# Fitting a minibinder to a flavodoxin-like domain

The binder covers a surface where loops meet helices on a flavodoxin-like domain-containing protein from Eubacteriales. Glycine-containing loops run beside exposed aromatic and aliphatic side chains, with lysines and arginines around them. The binder, an 86-residue miniprotein, lays helices 1 and 4 across this face.

Target sequence: MKIAILYDSATGNTAYLAEALHKTYPDAALCTPDTCSVTDADCVLLGFWTDKGTCSDKLKAVLPELSRKKVFLFGTAGFGASDSYFSQLIDRVKAELPADCQVMGWYMCAGRMDEGVRRRYEQMCENPETREKGEMLLRNFEAAAAHPNADDATALVERCRAALG

Starting binder: NSSSSSSSSDRAFYRRVAGLIRIFYREGDGAFAAAAREIISEEDFDRIMDKLENNPDSLTEEEQKKLDRVLFLIDLAVQELIEELD

Predicted structure:
Amino acid sequence: MKIAILYDSATGNTAYLAEALHKTYPDAALCTPDTCSVTDADCVLLGFWTDKGTCSDKLKAVLPELSRKKVFLFGTAGFGASDSYFSQLIDRVKAELPADCQVMGWYMCAGRMDEGVRRRYEQMCENPETREKGEMLLRNFEAAAAHPNADDATALVERCRAALG
Amino acid sequence: NSSSSSSSSDRAFYRRVAGLIRIFYREGDGAFAAAAREIISEEDFDRIMDKLENNPDSLTEEEQKKLDRVLFLIDLAVQELIEELD
């Protein structure tokens, strides 16, 4: 079975996970939408970051190439920790795939946000009308800041191996 | 899939999520408030939030879907707030 890794990453979170998969499958092509095609692969390990509740437009543009392929999904989200919420995001990404894809499984974890986001939440904390929202959003920022990490990468690899056989 | 068993970090996550939902449900602008109340009525809100905070395993599949839809609206609203600051 010929495996390719195809991912898009805004801040490096998804790239970190893709690198862990590439260490596990060193013969796999490691691709972004801009760098190479996955047409020759039988199975695509598809990596996304959450952009407005689904995958990025850049990734969406190349998803038609996945027709008739096996797909394993992996991704990151800023509000992540529950399987229910992650499953909702996965369902939205699945809806972007060709209907004849075979989704083998998935893994998601939280992903750290950039310092620009922290600064915006801090500005909200300075305004009494938005202070409580800003404080709660900073707590989420801090909870997500530890991810992705080596435990996430290990869980991803274990989940992917189990799905692919 | 991560374990469904309760842990210290799982409880902290559920309480944080409930806190975010309560704040946005109370303080959301008119468009957000209308959409959120259409998903979770004011009548059901406190009951569903109590389950999320204290006994998330008791949430029905429909209640979980409603919570996920409201979280999705919050994620969109937060992205807009970040963009509006400049």
């Amino acid at each position: 079975m010929k495996i390719a890794i195809l991912y898009d990453s805004a801040t490096g979170n998804t790239a970190y996970l893709a690198e862990a998969l590439h260490k596990t499958y060193p013969d796999a092509a490691l691709c972004t939408p801009d760098t190479c095609s996955v047409t020759d692969a039988d199975c695509v390990l598809l990596g996304f970051w959450t952009d407005k509740g689904t995958c990025s437009d850049k990734l969406k543009a190349v998803l038609p190439e996945l027709s008739r392929k096996k797909v394993f999904l992996f991704g990151t989200a800023g509000f992540g920790a529950s399987d229910s919420y992650f499953s909702q995001l996965i369902d939205r990404v699945k809806a972007e795939l060709p209907a004849d894809c075979q989704v083998m499984g998935w893994y998601m974890c939280a992903g750290r946000m950039d310092e620009g986001v922290r600064r915006r939440y801090e500005q909200m904390c300075e305004n009494p009308e938005t202070r409580e929202k800003g404080e709660m959003l900073l707590r989420n920022f801090e909870a997500a800041a530890a991810h992705p990490n080596a435990d996430d990468a290990t869980a991803l690899v274990e989940r992917c191996r189990a799905a692919l056989g | 899939n991560s374990s469904s068993s309760s842990s210290s970090s799982d409880r902290a996550f559920y309480r944080r999520v409930a806190g975010l939902i309560r704040i946005f449900y109370r303080e959301g602008d008119g468009a957000f408030a209308a959409a959120a109340r259409e998903i979770i009525s004011e009548e059901d809100f406190d009951r569903i939030m109590d389950k999320l905070e204290n006994n998330p395993d008791s949430l029905t599949e429909e209640e979980q879907k409603k919570l996920d839809r409201v979280l999705f609206l919050i994620d969109l609203a937060v992205q807009e707030l970040i963009e509006e600051l400049d």

Every structure and binding outcome here is computed, and none is measured. Each variant is compared with the parent sequence, meaning the best design so far. All mutations are in the binder.

## The two contact helices

The first variant combines S2A, F13H, F24E and V78Y. S2 has no steady contact, F13 lies on target G80, A81 and S82, F24 on target K133, and V78 on target F79, Y121 and L137. Should the binder carry these mutations, its predicted affinity will fall. E24 forms a salt bridge with target K133, but H13 loses target S82 and Y78 keeps only target L137. Lost packing may outweigh the new charge pair.

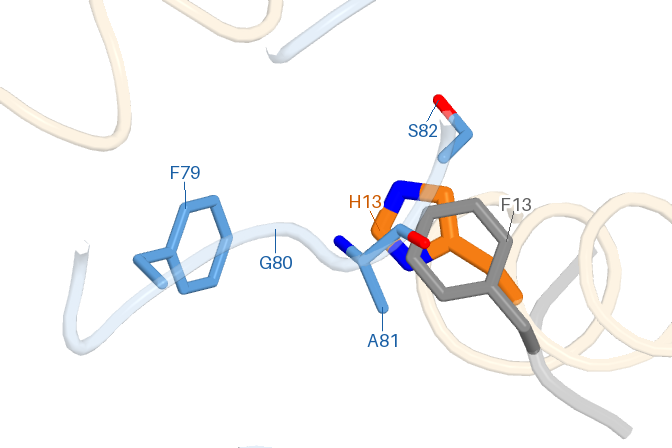
F13H near target F79, G80, A81 and S82, with the old side chain gray, the new one orange and target residues blue. Dashes in these pictures mark polar contacts in a single prediction; the text goes by what most predictions agree on, which may be fewer bonds.

R69K changes a helix 4 residue that only grazes target Q88. In this variant, the predicted bond with the target is stronger than in the parent sequence, so K69 stays. The lysine also just grazes that glutamine. Elsewhere, binder D10 gains target S82 and binder F72 gains target Q88, while binder R16 loses target R139, so the benefit may be indirect.

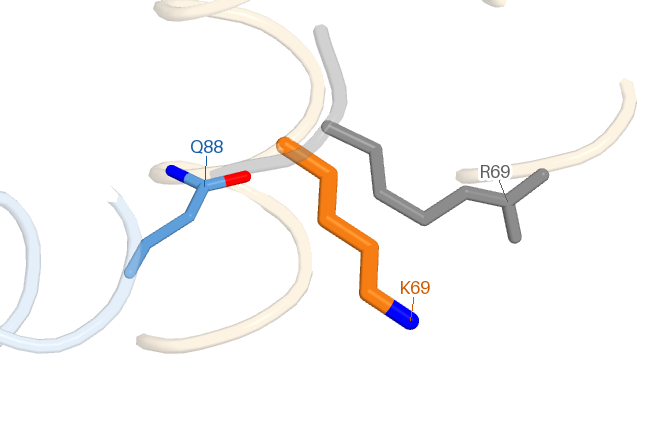
R69K beside target Q88.

Next come D10S, Y14F, L76Q and V78T. D10 and Y14 touch target S82, with hydrogen bonds from D10 to the target D83 backbone and from Y14 to that serine. L76 rests on target K52, and V78 on target Y121 and L137. Introduced together, they are a large predicted setback. The binder shifts, and none of the new residues holds a steady contact. Removing hydrogen-bonding groups and nonpolar surface at once probably loosens both helices.

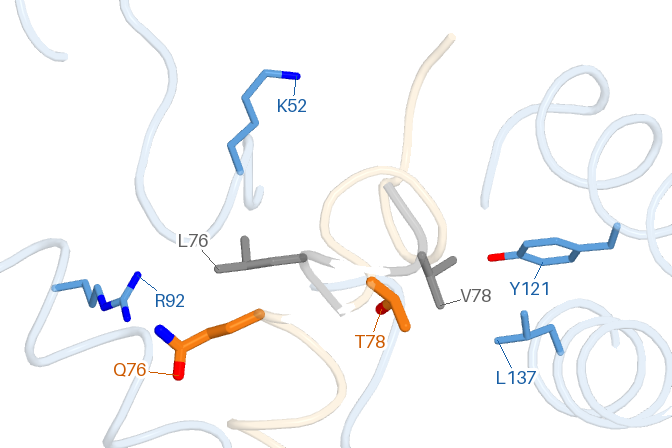
V78T and L76Q with target K52, R92, Y121 and L137.

Q64D and D75Y both fall in helix 4, where Q64 brushes target S84 and D75 sits against target F79. Should the binder carry both, its predicted affinity will rise, and both pass into the parent sequence. D64 makes no steady contact, whereas Y75 packs against target G53 and F79 and hydrogen bonds to the glycine's backbone. A ring with a polar tip plausibly suits this spot better than a carboxylate, although the tyrosine is never tested alone.

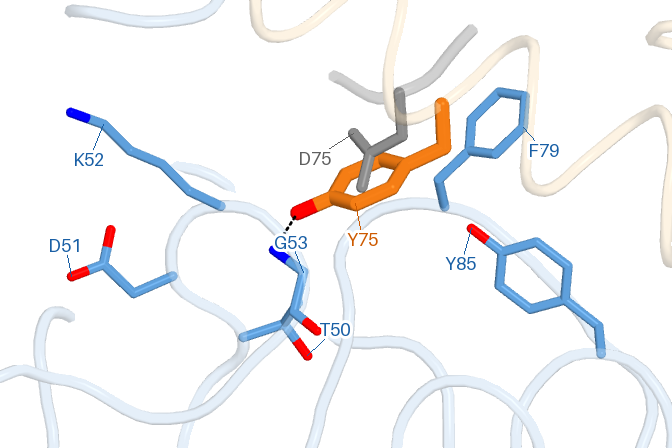
D75Y among target T50, D51, K52, G53, F79 and Y85.

Another variant carries F24N, D68G, E83K and D86H. F24 touches target K133, D68 hydrogen bonds with target S82, S84, Y85 and Q88, and E83 and D86 form salt bridges with target K52 and R120, respectively. Here the predicted bond is far weaker than in the parent sequence, and no reliable binding arrangement emerges. Stripping the D68 side chain and putting a lysine opposite a lysine are both plausible causes.

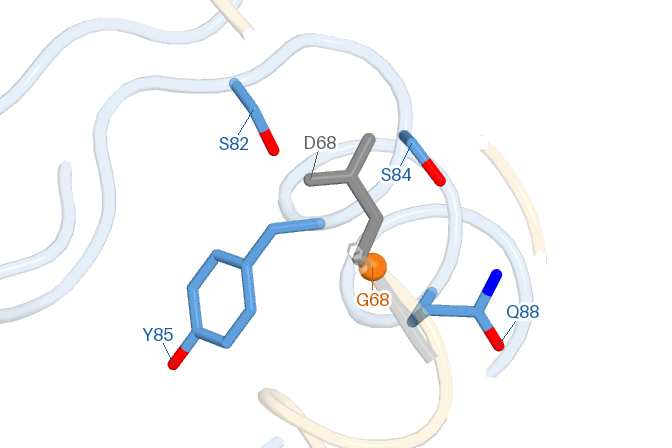
D68G with target S82, S84, Y85 and Q88.

## Along helix 1

R16E reverses the charge of a residue resting on target A143. Introduced into this binder, it is a severe predicted setback, leaving the binder without a dependable placement. Arginine's length or charge may matter, but the contact with an alanine hardly explains so large an effect.

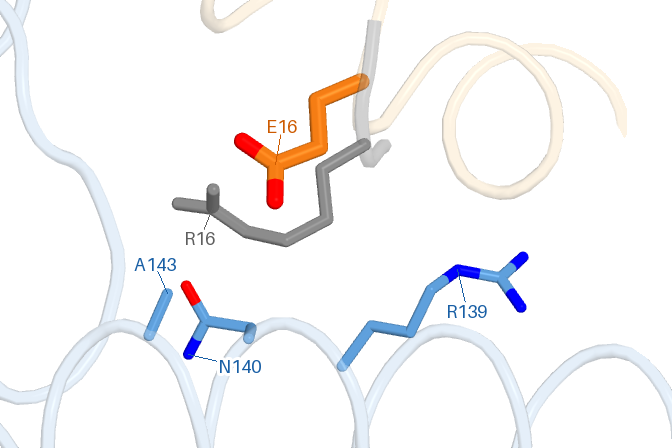
R16E near target R139, N140 and A143.

F24L replaces the ring lying against target K133 with a branched aliphatic group. Should the binder carry it, its computed affinity will fall. L24 still touches that lysine, and binder E27 even gains a salt bridge to it, so the contacts leave the loss unexplained.

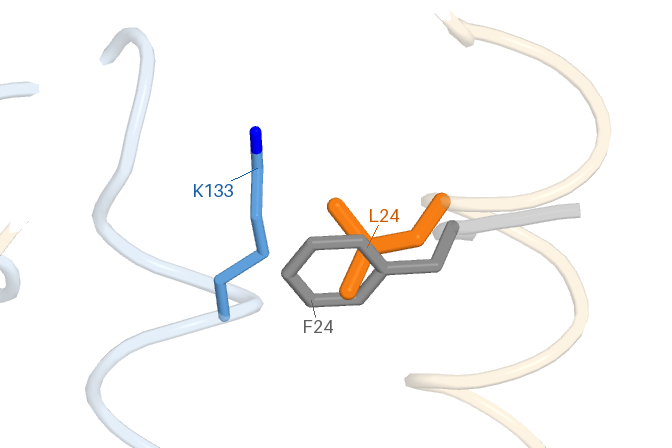
F24L beside target K133.

D10A removes a carboxylate that sits against target S82. In this variant, the modelled bond is stronger than in the parent sequence, and A10 is kept. The alanine only skims target A81 and S82. It may help by favoring the helix or by removing negative charge near target D83.

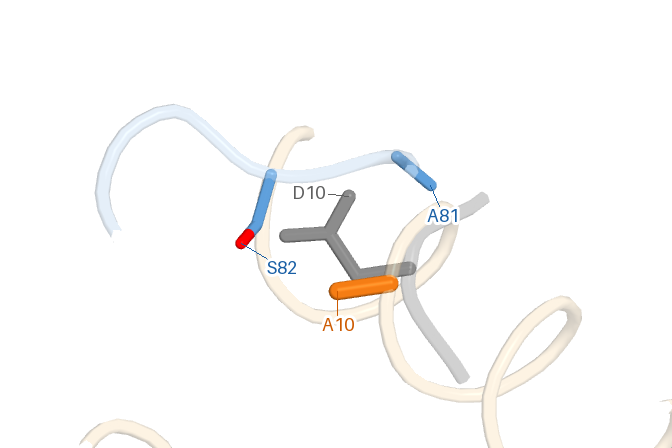
D10A beside target A81 and S82.

## Helix 4 and its neighbors

F72V shrinks a side chain that spans target Y85, Q88, L89 and R92. Introduced into this binder, it is a neutral change for predicted binding, and the parent sequence keeps F72. Valine retains target Y85 and Q88, while binder Y75 gains a hydrogen bond to the target K52 backbone. The ring's longer reach appears dispensable.

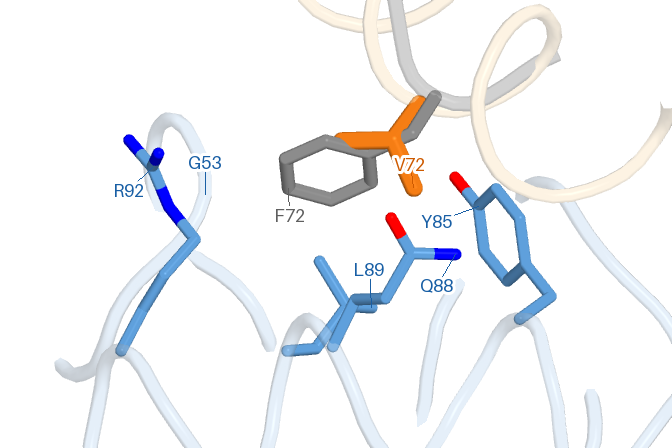
F72V with target G53, Y85, Q88, L89 and R92.

I23E, I82L, L85M and D86N arrive together. I23 lies on target E132, K133 and M136, I82 on target R120 and Y121, and L85 on target R120 and Q123, while D86 forms a salt bridge with target R120. Should the binder carry this set, its predicted affinity will rise, so all are carried forward. L82 keeps the same partners, and M85 extends to target M124, which binder L81 now touches too. E23 and N86 make only glancing contact, and binder F24 leaves target K133. Better nonpolar packing at the helix end may compensate, though no single mutation can be credited.

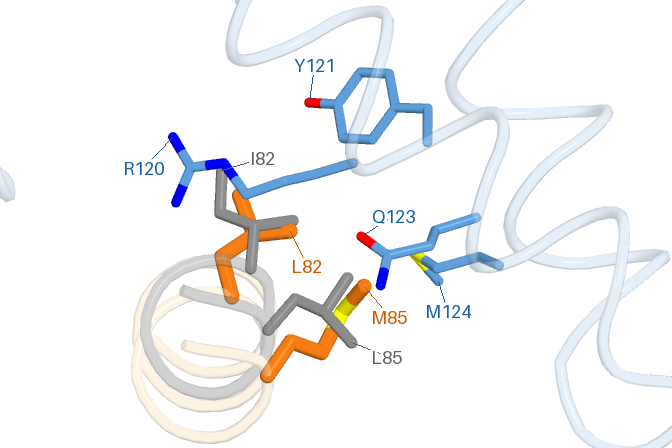
L85M and I82L against target R120, Y121, Q123 and M124.

G19D, E23P, F72M and Q79M span both helices. G19, E23 and Q79 lightly touch target M136, K133 and K52, respectively, and F72 covers its patch around target Y85. In this variant, the predicted bond is much weaker than in the parent sequence, with no trustworthy docking. Proline could disrupt helix 1, and aspartate could crowd the target methionine.

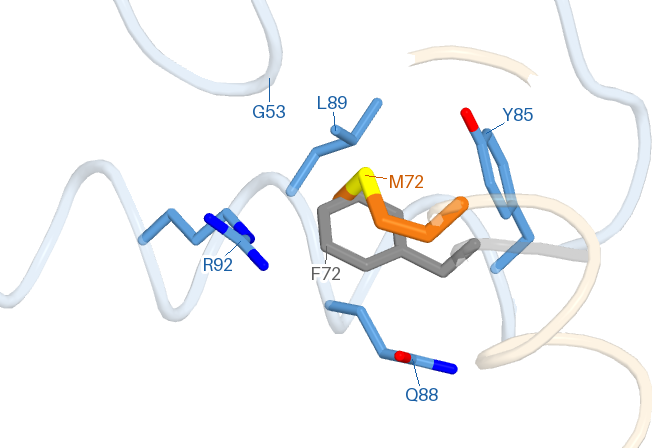
F72M with target G53, Y85, Q88, L89 and R92.

K65F, K69L, L76E and V78I all lie in helix 4. K65, K69 and L76 skim target S84, Q88 and R92, respectively, while V78 meets target L137. Introduced together, they are a major predicted setback, and the complex has no convincing arrangement. The mostly light original contacts do not reveal which mutation is responsible.

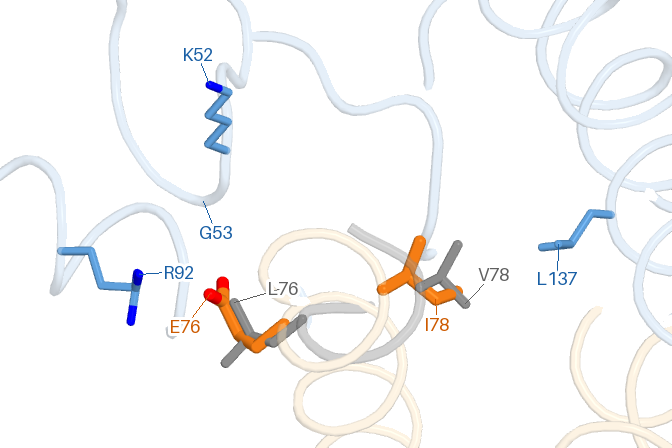
L76E and V78I with target K52, G53, R92 and L137, the variant overlaid on the parent sequence's pose.

Next are L71I, F72H, Y75W and E83W. L71 sits on target F79 and Y85, F72 on the patch around that tyrosine, and Y75 on target G53 and F79, while E83 pairs with target K52. Should the binder carry these mutations, its predicted affinity will fall sharply. No reliable pose remains. Reshaping neighboring packing residues while removing the tyrosine hydroxyl and a salt bridge probably disturbs too much at once.

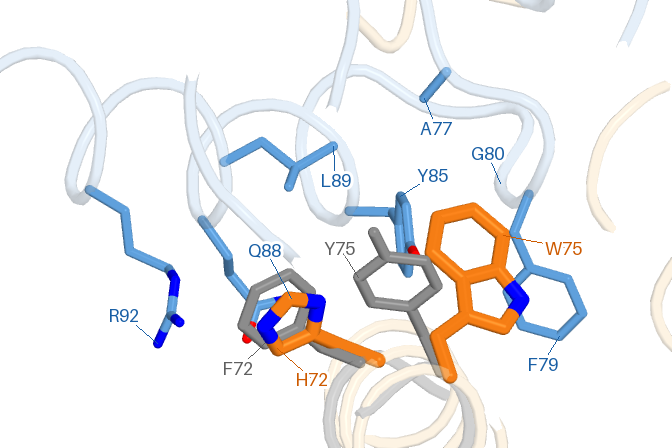
Y75W and F72H with target A77, F79, G80, Y85, Q88, L89 and R92, the variant overlaid on the parent sequence's pose.

## Around target S82 and Y85

A10E is paired with D68G. A10 skims target A81 and S82, while D68 hydrogen bonds to target S82 and S84 and packs against target Y85. In this variant, the computed bond is far weaker than in the parent sequence. G68 keeps only faint contacts. E10 hydrogen bonds to the target D83 backbone but brings like charges together. Lost hydrogen bonds, repulsion and glycine's flexibility within a helix could all contribute.

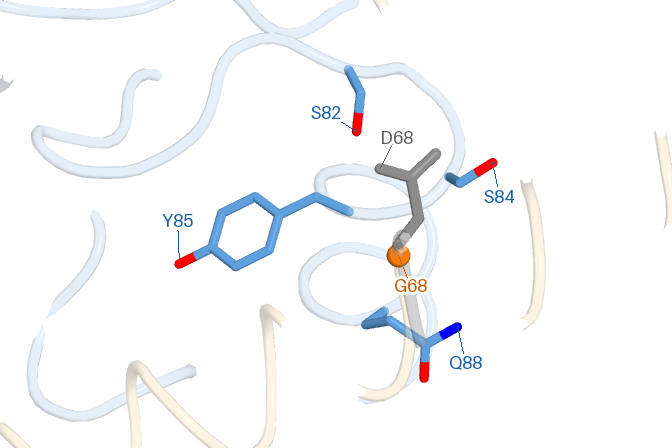
D68G beside target S82, S84, Y85 and Q88.

F72V returns in the updated parent sequence, where F72 still spans target Y85, Q88, L89 and R92. Introduced here, it is again neutral for predicted binding and is not adopted. Valine holds target Y85 and Q88, while binder L76 picks up target R92 and binder Y75 reaches target T50. The neighbors may make up for the smaller side chain.

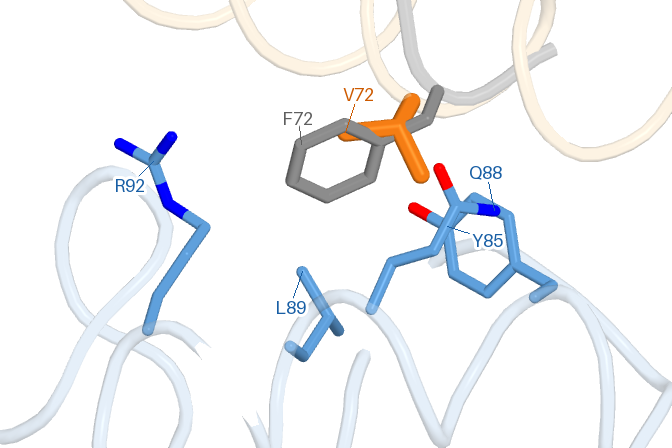
F72V with target Y85, Q88, L89 and R92.

## The C-terminal end of helix 4

L82P alters a residue lying on target R120 and Y121. Should the binder carry it, its predicted affinity will fall. Proline makes no steady contact, and binder V78, L81 and E83 lose target L137, M124 and K52, respectively. Since proline cannot donate a helical backbone hydrogen bond, it probably distorts this whole stretch.

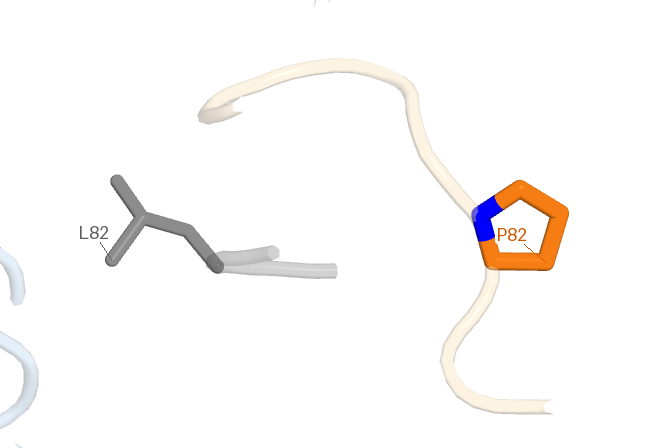
L82P, with the old binder overlaid on the new pose and no target residue close enough to draw.

L81E puts a charge where leucine touches target M124. In this variant, the predicted bond is about as strong as in the parent sequence, which keeps L81. The glutamate forms a salt bridge with target K133 instead, apparently trading one useful contact for another.

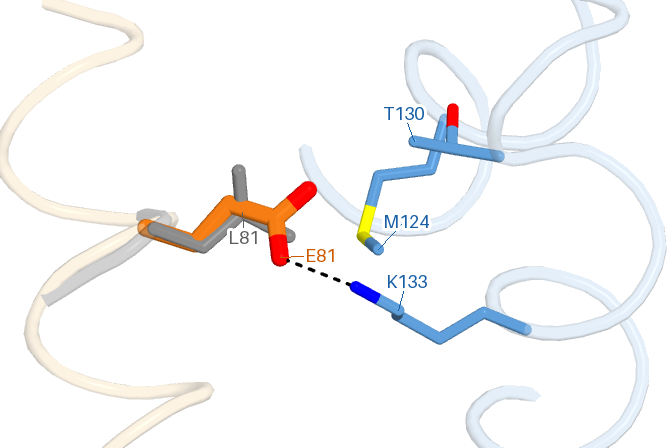
L81E with target M124, T130 and K133.

## The whole interface

The best design carries D10A, I23E, Q64D, R69K, D75Y, I82L, L85M and D86N. Its predicted binding is far better than that of the starting binder, and its interface is modelled with confidence.

Final binder: NSSSSSSSSARAFYRRVAGLIREFYREGDGAFAAAAREIISEEDFDRIMDKLENNPDSLTEEEDKKLDKVLFLIYLAVQELLEEMN

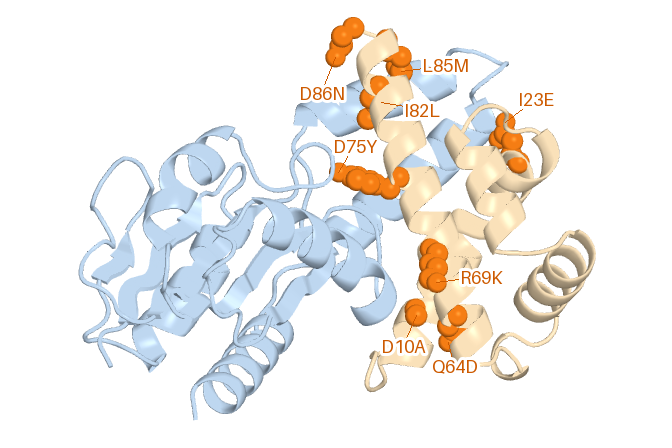
The final complex, with the target pale blue, the binder pale orange and side chains that differ from the start as orange spheres.

The predictions favor a largely nonpolar face held by well-placed polar groups. On binder helix 1, that means aromatic F13 over target F79, G80 and A81, long, basic R16 by target R139 and A143, and aliphatic L20 against target M136 and L137. Alanine is preferred to aspartate at binder position 10, and phenylalanine to leucine at 24.

On binder helix 4, the models favor D68 for hydrogen bonds to target S82 and S84, L71 against target F79 and Y85, and Y75 reaching the target G53 backbone. Nonpolar V78, L82 and M85 cover target L137, Y121 and M124, while acidic E83 pairs with target K52. Binder position 72 tolerates valine, and 81 tolerates glutamate.

The predictions argue against glutamate at binder position 16 and proline at 82. Glycine at 68, replacements for V78 and lysine at 83 also look risky, though these appear only alongside other mutations.